# An Antibody Fv on the Acidic, Phenylalanine-Lined Face of a Carrier Domain

Target, a carrier domain-containing protein from a Bacteroidota bacterium: MSDKLKIEEALFAYVKENTYKETDSLTADTMLFVEGIFDSMGFALLLDHLEEAFGVSPDDDDLVEENFESINAIVAFIEKKRLSDS

Starting binder, an antibody Fv with heavy and light chains: VH: QVQLVQSGAEVKKPGASVKVSCKASGYTSTKSKMSWVRQAPGQGIEWMGWIRLDNGETNYAQKVQGRVTMTTDRSTSTAYMDLRSLRSDDTAVYYCARSGRDKNGKRRRLSAMAVWGQGTTVTVSS VL: DVVMTQSPLSLPVTLGQPASISCRSSQSDLTIVQQFLINWFQQRPGQSPRRLIYKMYYRDSGVPDRFSGSGSGTDFTLKISRVEAEDVGFYYCMQSPNGLYTFGGGTKVEIK

The two are predicted to dock like this:
Amino acid sequence: MSDKLKIEEALFAYVKENTYKETDSLTADTMLFVEGIFDSMGFALLLDHLEEAFGVSPDDDDLVEENFESINAIVAFIEKKRLSDS
Amino acid sequence: QVQLVQSGAEVKKPGASVKVSCKASGYTSTKSKMSWVRQAPGQGIEWMGWIRLDNGETNYAQKVQGRVTMTTDRSTSTAYMDLRSLRSDDTAVYYCARSGRDKNGKRRRLSAMAVWGQGTTVTVSS
Amino acid sequence: DVVMTQSPLSLPVTLGQPASISCRSSQSDLTIVQQFLINWFQQRPGQSPRRLIYKMYYRDSGVPDRFSGSGSGTDFTLKISRVEAEDVGFYYCMQSPNGLYTFGGGTKVEIK
């Protein structure tokens, strides 16, 4: 299983465990904040999880919608951040 | 631990310029931004702009655009704010404030205005 | 063009009681990520400002746990669960979307 697929699988598990919303229709392109899967506290907890599970920590300049809006976006952010930090 | 030490108080006449320095006395992150703000007597805090310490990129508040230049000298770990064409309403305490990382446990995010200088009083009077 | 409006302008409080300071952004279309970039600063009399809360929820090192931040949409709140004498001073919110920083007008906290 590729590193990207392992990250994606872990994020699906995290999102399913950390929302009150129904996740049966969750996809990697689901707009997590627009669809109410996470609110601002959910975002704070997501960022904590990214540091614990993947060793990535967004700087203020990383805090843009395109980095976090979906599971696909977060996977891309993790990969980009690991490359620039290594 | 990082400390920011600013230059001393200045008294200027209208039309003059002032250059305030802000020296980091500890280890400085290369991606950090140094913000400059000011506080007029009895007033709130007004942001003037920031400079990115690693590449010199600047972003200035509209109110001071055209009158301010922010620079950095990496060899001395010092940032500068030069305000030109001074007016009496530029009388204020000027602060530098640098982005920093929170080292509390697992959070290492670079975030704005974590560390502040002691302030530099600039008085503009005729 | 963003304005951060704080209320109240003056907040007399009784020692040991809770206090709440509000900050409202004039930008009505803030995303969750933009809402997250709200910060709170304390300025004690005669001192430089110091950061209390960053990224809406996170206390800076050395900030007592009686301080907490929250918010949604355009409305943000700093709470002090039990006011102490050392909490006297001015409090400012600041929002930093798109690399532009905007401070609120300030709230004076004083003991009555």

## The site

Residues are numbered sequentially along each chain. The structures and the binding changes described here were all computed by a model that judges predicted interfaces; none was measured.

The target site combined two surfaces. One was greasy, built from F33, F43, A44, L47, L63, V64 and F68. The other was acidic, with D48, E51, D59, D60, D61 and E65 around it. In the starting model, the light chain covered most of the greasy part: CDR-L1 residues I32, V33, F36 and L37 lay against it, and CDR-L2 residues Y57 and Y58 reached S40, A44 and D48. The heavy chain faced the acids. Heavy K33 formed a salt bridge with target D61, and CDR-H3 ran beside D59 and D60, where heavy L110 and A112 made backbone hydrogen bonds.

## Heavy CDR-H3 and the light CDR-L1 tip

Step 1 joined heavy K106R to light I32G. The pair was predicted to weaken binding, so the template stayed as it was. Heavy K106 had rested against target E52, whereas R106 only grazed E51. Light I32 had sat against F33, D39 and S40; glycine made marginal contact there. Loss of the isoleucine side chain probably left the greasy surface less well covered, though the two mutations were not separated.

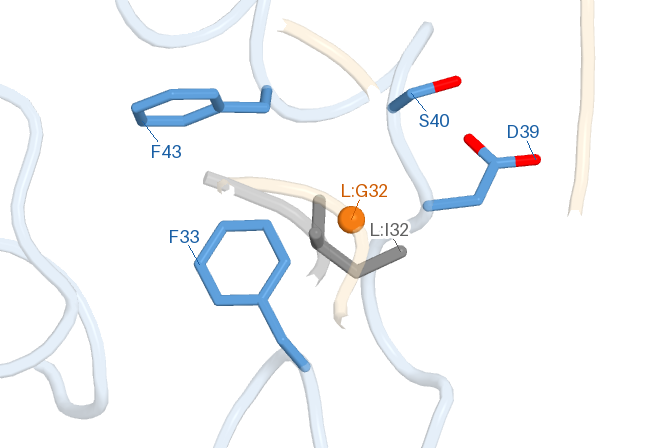
Light I32G in close-up, with the old side chain gray, the new one orange and target residues F33, D39, S40 and F43 blue. In every panel, a dashed line is a polar contact in that particular model; the text goes by what most predictions agree on, which may be fewer bonds.

Step 2 combined heavy K106G, heavy L110Y and light V33I. Together they outperformed the template in silico, and all three were carried forward. Light I33 kept the contacts of V33 with target F43, L63, V64 and E65 and added F68, as might be expected of a slightly larger hydrophobic side chain. Heavy Y110 still lay against D59 but lost the backbone hydrogen bonds of L110 to D59 and D60. Heavy G106 had no steady contact, and heavy R101 gave up a salt bridge with D59. The gain belonged to the set; no single mutation could claim it.

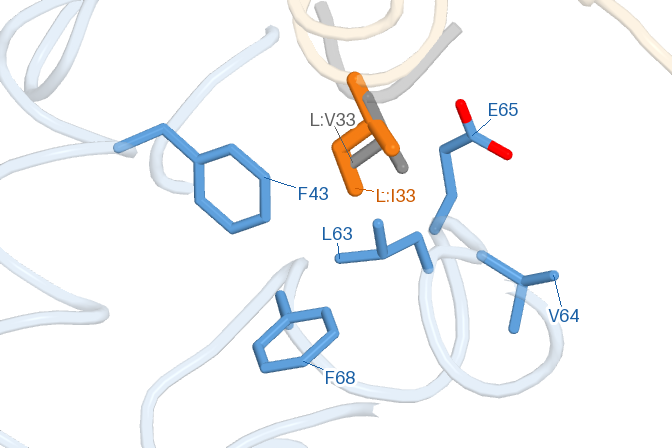
Light V33I beside target residues F43, L63, V64, E65 and F68.

Step 3 was light I33K alone. Predicted affinity fell sharply, and I33 was retained. The isoleucine had been surrounded by target F43, L63, V64, E65 and F68; with lysine, the model could no longer place the complex with confidence. A likely reason is that a charged side chain was poorly suited to so hydrophobic a setting, even with the acid E65 nearby.

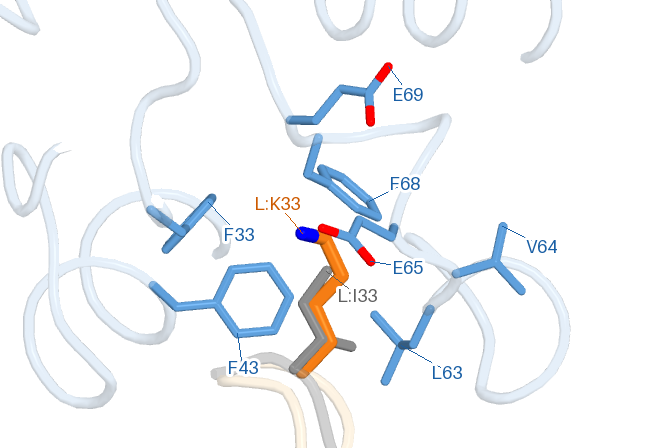
Light I33K among target residues F33, F43, L63, V64, E65, F68 and E69.

Step 4 changed three light-chain residues at once, T31Y/I32W/M56H. The combination was computed to be strongly unfavorable and was dropped. Light Y31 stayed against target E65 but lost the hydrogen bond T31 had made to it. Light W32 touched F33, F43, E65 and F68, no longer D39 or S40, and H56 lost M56's contact with S40. Elsewhere, the heavy A112 backbone hydrogen bond to D60 disappeared, while light Q35 gained one to S40. The bulk of tryptophan may have displaced the loop, but the three mutations could not be told apart.

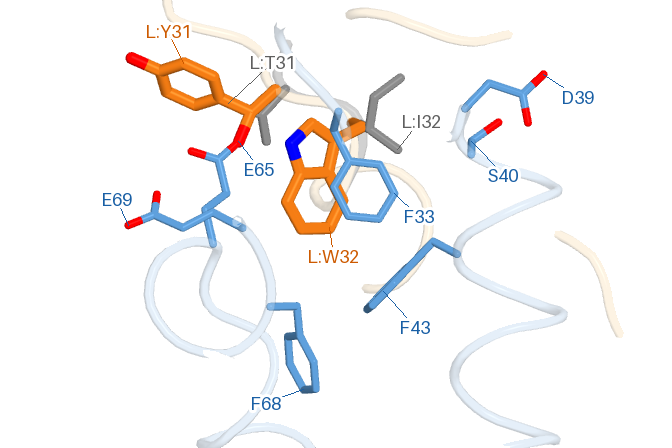
Light I32W and T31Y near target residues F33, D39, S40, F43, E65, F68 and E69.

Step 5 was light I32F on its own. It underperformed the template in silico, and I32 remained. The phenylalanine kept contact with target F33 and picked up F43 and E65, but lost D39 and S40. A new salt bridge between heavy R107 and target E51 did not make up the difference. The larger ring probably fitted less well than isoleucine.

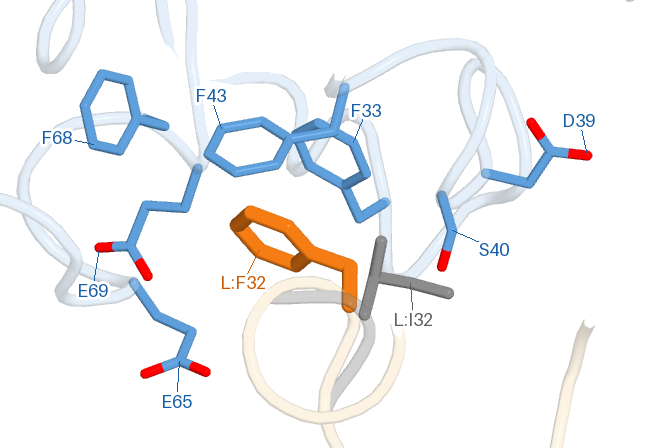
Light I32F with target residues F33, D39, S40, F43, E65, F68 and E69.

Step 6 put glycine at three positions: heavy S111G, light I32G and light F36G. Binding was predicted to weaken greatly, and none was kept. Light F36 had covered target F43, A44 and L47, but G36 only skimmed S40 and F43. Light G32 was again a marginal presence, and heavy G111 touched D60 as lightly as S111 had. The missing hydrophobic side chains offer a reasonable explanation, without showing which mattered more.

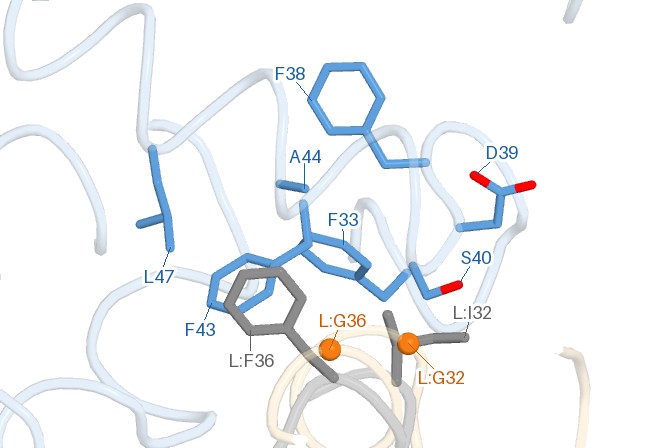
Light I32G and F36G facing target residues F33, F38, D39, S40, F43, A44 and L47.

## The middle of CDR-H3 and its light-chain neighbors

Step 7 paired heavy Y110K with light F36P. Predicted affinity fell steeply, and the template was unchanged. Light P36 kept contact with target F43 but lost A44 and L47, plausibly because proline is smaller than phenylalanine. Heavy K110 no longer lay against D59, although its backbone formed a hydrogen bond to S57. Heavy R52 gained a salt bridge with D59, while heavy A112 lost its backbone bond to D60. Either mutation could have caused the drop.

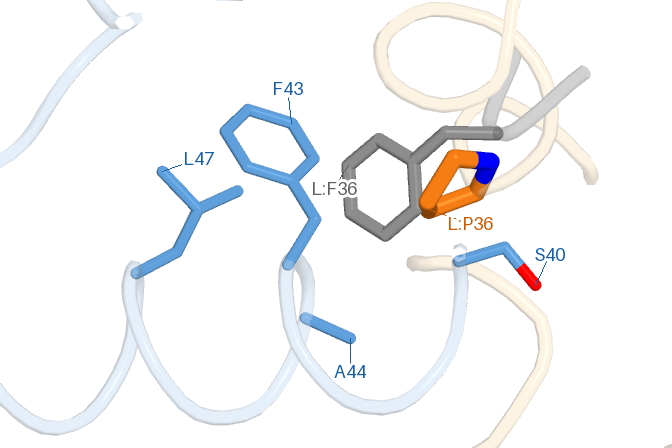
Light F36P against target residues S40, F43, A44 and L47.

Step 8 altered the light chain at I33F, Y57M and Y58H. The trio was computed to be highly unfavorable and was not adopted. Light F33 still had greasy neighbors, gaining target F33 but losing L63. Light Y57 had hydrogen-bonded to S40 and to the backbone of M41; M57 touched only A44. Light H58 kept the hydrogen bond to D48 but not the one to the backbone of A44. Light T31 also lost E65, and heavy A112 lost D60. Loss of polar contacts around S40 and M41 may have contributed, but the blame could not be divided.

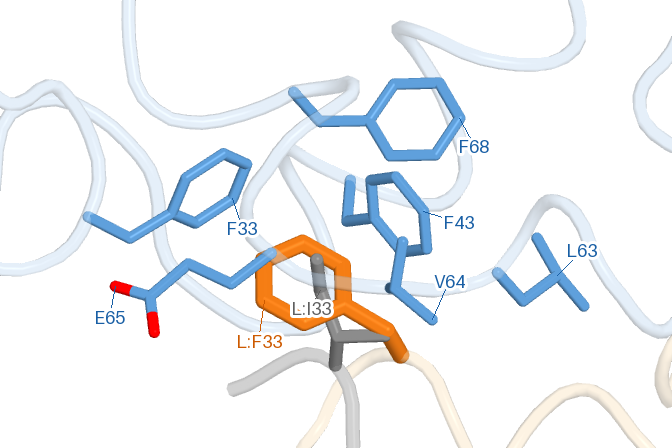
Light I33F with target residues F33, F43, L63, V64, E65 and F68.

Step 9 was heavy R109G alone. It was predicted to strengthen binding and became part of the template. Heavy R109 had bridged target D48 in the starting model but had no steady partner in the template of this stage. Heavy G109 merely brushed S57, P58 and D59, yet neighboring heavy Y110 recovered backbone hydrogen bonds to D59 and D60. Removing a large side chain probably let the loop sit closer to the target. The gain came even though light F36 lost L47 and light Y58 lost its bond to D48.

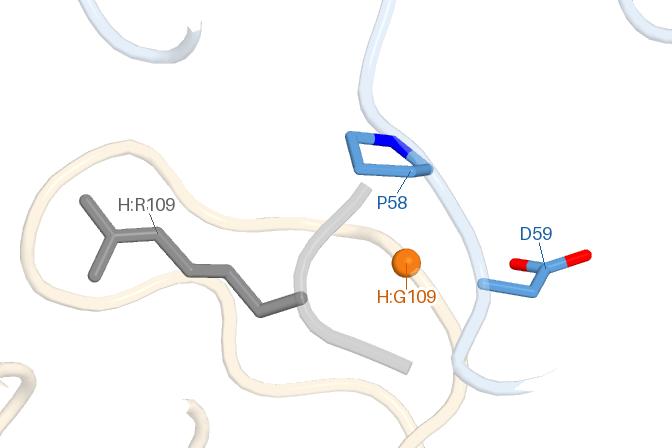
Heavy R109G beside target residues P58 and D59, with the old binder laid onto the new pose.

## CDR-H2 and the light CDR-L2 tyrosines

Step 10 was heavy E57D. Predicted affinity was essentially unchanged, and E57 stayed. Neither side chain had a steady contact with the target, and both are acidic, so a neutral result was unsurprising.

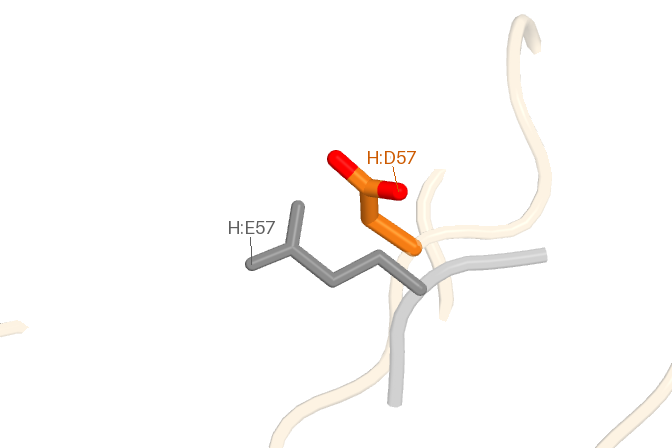
Heavy E57D, with no target residue close enough to be drawn.

Step 11 was light Y58V. It was computed to be neutral, and the tyrosine was retained. Light Y58 had hydrogen-bonded to the backbone of target A44; V58 had no steady contact, and light Y57 moved off M41. That hydrogen bond seemingly carried little weight in the prediction.

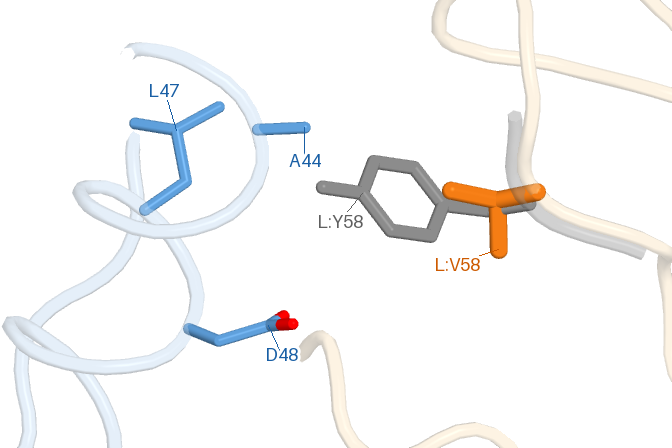
Light Y58V near target residues A44, L47 and D48.

Step 12 joined light F36L to light Y57S. The pair was predicted to weaken binding and was not carried forward. Light L36 kept target F43 and A44 but lost S40. Light Y57 had hydrogen-bonded to S40 and lain against M41 and A44, while S57 just touched A44. New hydrogen bonds, from light Y58 to D48 and from the backbone of light G71 to S40, did not compensate. Serine was probably too small to replace tyrosine, though leucine may share the responsibility.

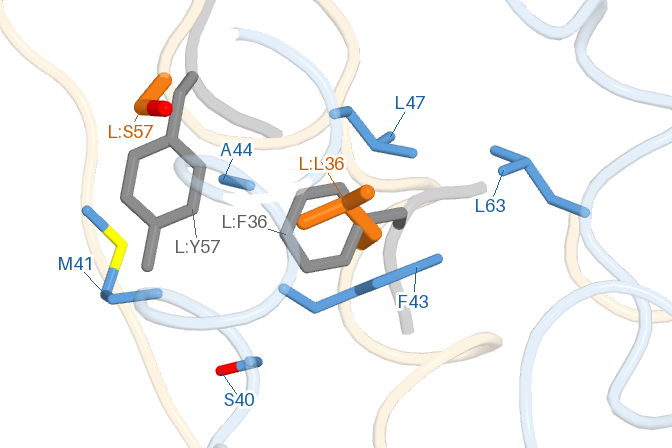
Light F36L and Y57S around target residues S40, M41, F43, A44, L47 and L63.

Step 13 combined light Q34E with light Y58F. Together they outperformed the template in silico, and both were carried forward. Light F58 gave up tyrosine's hydrogen bond to the backbone of target A44 and lay against A44 and L47 instead, a plausible match of hydrophobic surfaces. Light E34 made only slight contact with L63. Light F36 regained L47, and heavy S111 gained a hydrogen bond to D60. The improvement could not be assigned to either mutation alone.

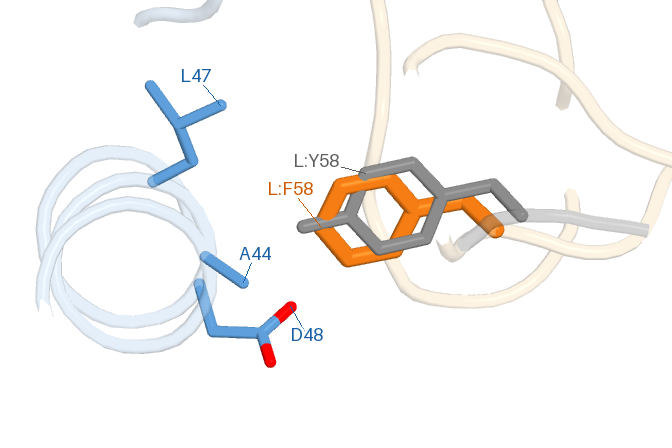
Light Y58F beside target residues A44, L47 and D48.

## CDR-H3 and light CDR-L1 revisited

Step 14 brought together heavy G109R, heavy A112P and light F36L. Predicted affinity dropped markedly, and the template stood. Heavy R109 formed a salt bridge with target D48, and heavy R107 formed another with E52. Against that, heavy A112's backbone hydrogen bond and heavy S111's hydrogen bond, both to D60, were lost, and light L36 no longer reached L47. Extra charge pairing evidently did not offset the other changes, but their shares remained unknown.

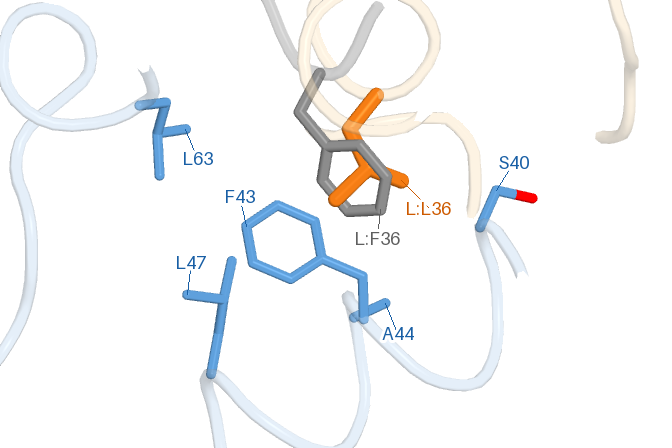
Light F36L with target residues S40, F43, A44, L47 and L63.

Step 15 was light I33R alone. It was computed to be very unfavorable, and I33 was kept. The isoleucine had touched target F33, F43, L63, V64, E65 and F68; arginine held on to L63 and V64 only, and made no salt bridge with E65. Heavy S111 also lost its hydrogen bond to D60. As with lysine, a charged group probably suited this greasy surface badly.

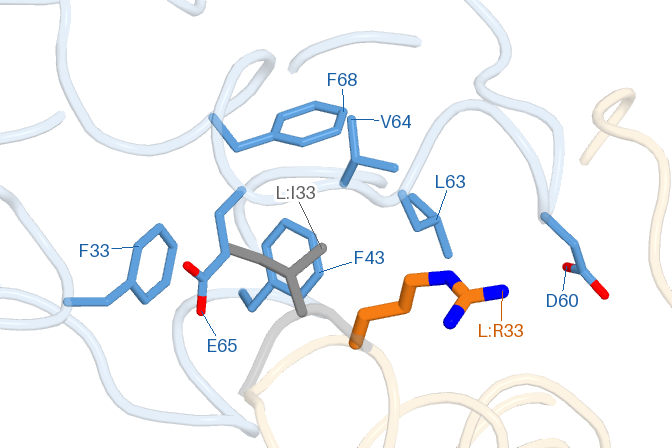
Light I33R among target residues F33, F43, D60, L63, V64, E65 and F68.

Step 16 paired heavy R52Y with heavy L53P. The model saw no meaningful change, and neither was adopted. None of the old or new side chains made steady contact with the target. Heavy R107 gained a salt bridge with E52 and a backbone hydrogen bond to S57; the contacts do not explain why these brought no predicted benefit.

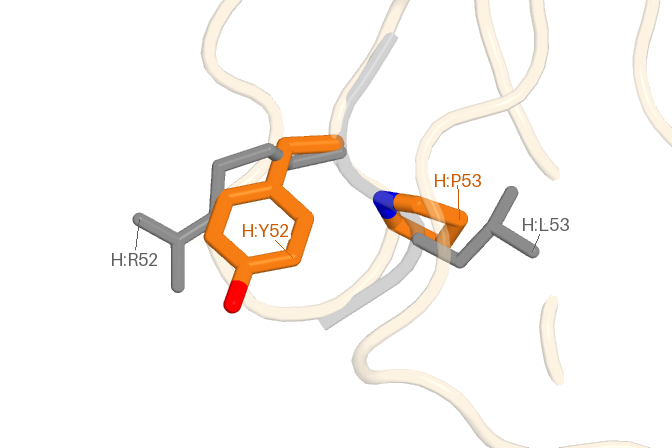
Heavy R52Y and L53P, with no target residue close enough to be drawn.

The best design was therefore the template from step 13, carrying heavy K106G/R109G/L110Y and light V33I/Q34E/Y58F. It was predicted to bind far more strongly than the starting Fv, through an interface modelled with confidence.

Best design: VH: QVQLVQSGAEVKKPGASVKVSCKASGYTSTKSKMSWVRQAPGQGIEWMGWIRLDNGETNYAQKVQGRVTMTTDRSTSTAYMDLRSLRSDDTAVYYCARSGRDKNGGRRGYSAMAVWGQGTTVTVSS VL: DVVMTQSPLSLPVTLGQPASISCRSSQSDLTIIEQFLINWFQQRPGQSPRRLIYKMYFRDSGVPDRFSGSGSGTDFTLKISRVEAEDVGFYYCMQSPNGLYTFGGGTKVEIK

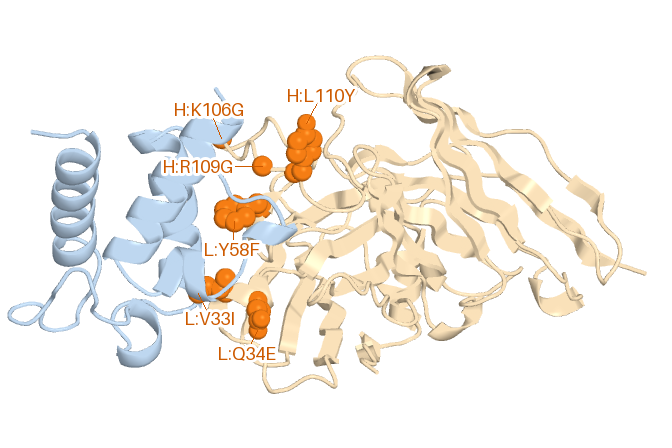
The complete complex of the best design, with the target pale blue, the binder pale orange and the side chains that differ from the start as orange spheres.

## What this target wants from a binder

The predictions favor a hydrophobic light-chain core. Light 33 gave the clearest lesson: isoleucine served well among target F33, F43, L63, V64 and F68, while lysine and arginine, each introduced alone, were strongly disfavored. At light 32, isoleucine was preferred to phenylalanine in a direct comparison; glycine and tryptophan also fared badly, but in company. Light F36 appears worth keeping over glycine, proline or leucine, though every replacement came with other mutations.

In CDR-L2, the predictions favor tyrosine at light 57, where it can reach S40, with the same doubt about combined mutations. Light 58 was more tolerant: valine was neutral, and phenylalanine appeared in a favorable pair.

Heavy CDR-H3 seems to work best when its backbone can meet D59 and D60. Glycine at heavy 109 was favored over arginine, a warning against filling this loop with positive charge merely because the target is acidic. Heavy K33 with D61 and light K55 with D60 and P58 remained in the best model, but neither lysine was ever mutated, so their value is unproven even by prediction. The heavy CDR-H2 positions that changed lay away from the target and offered little predicted leverage.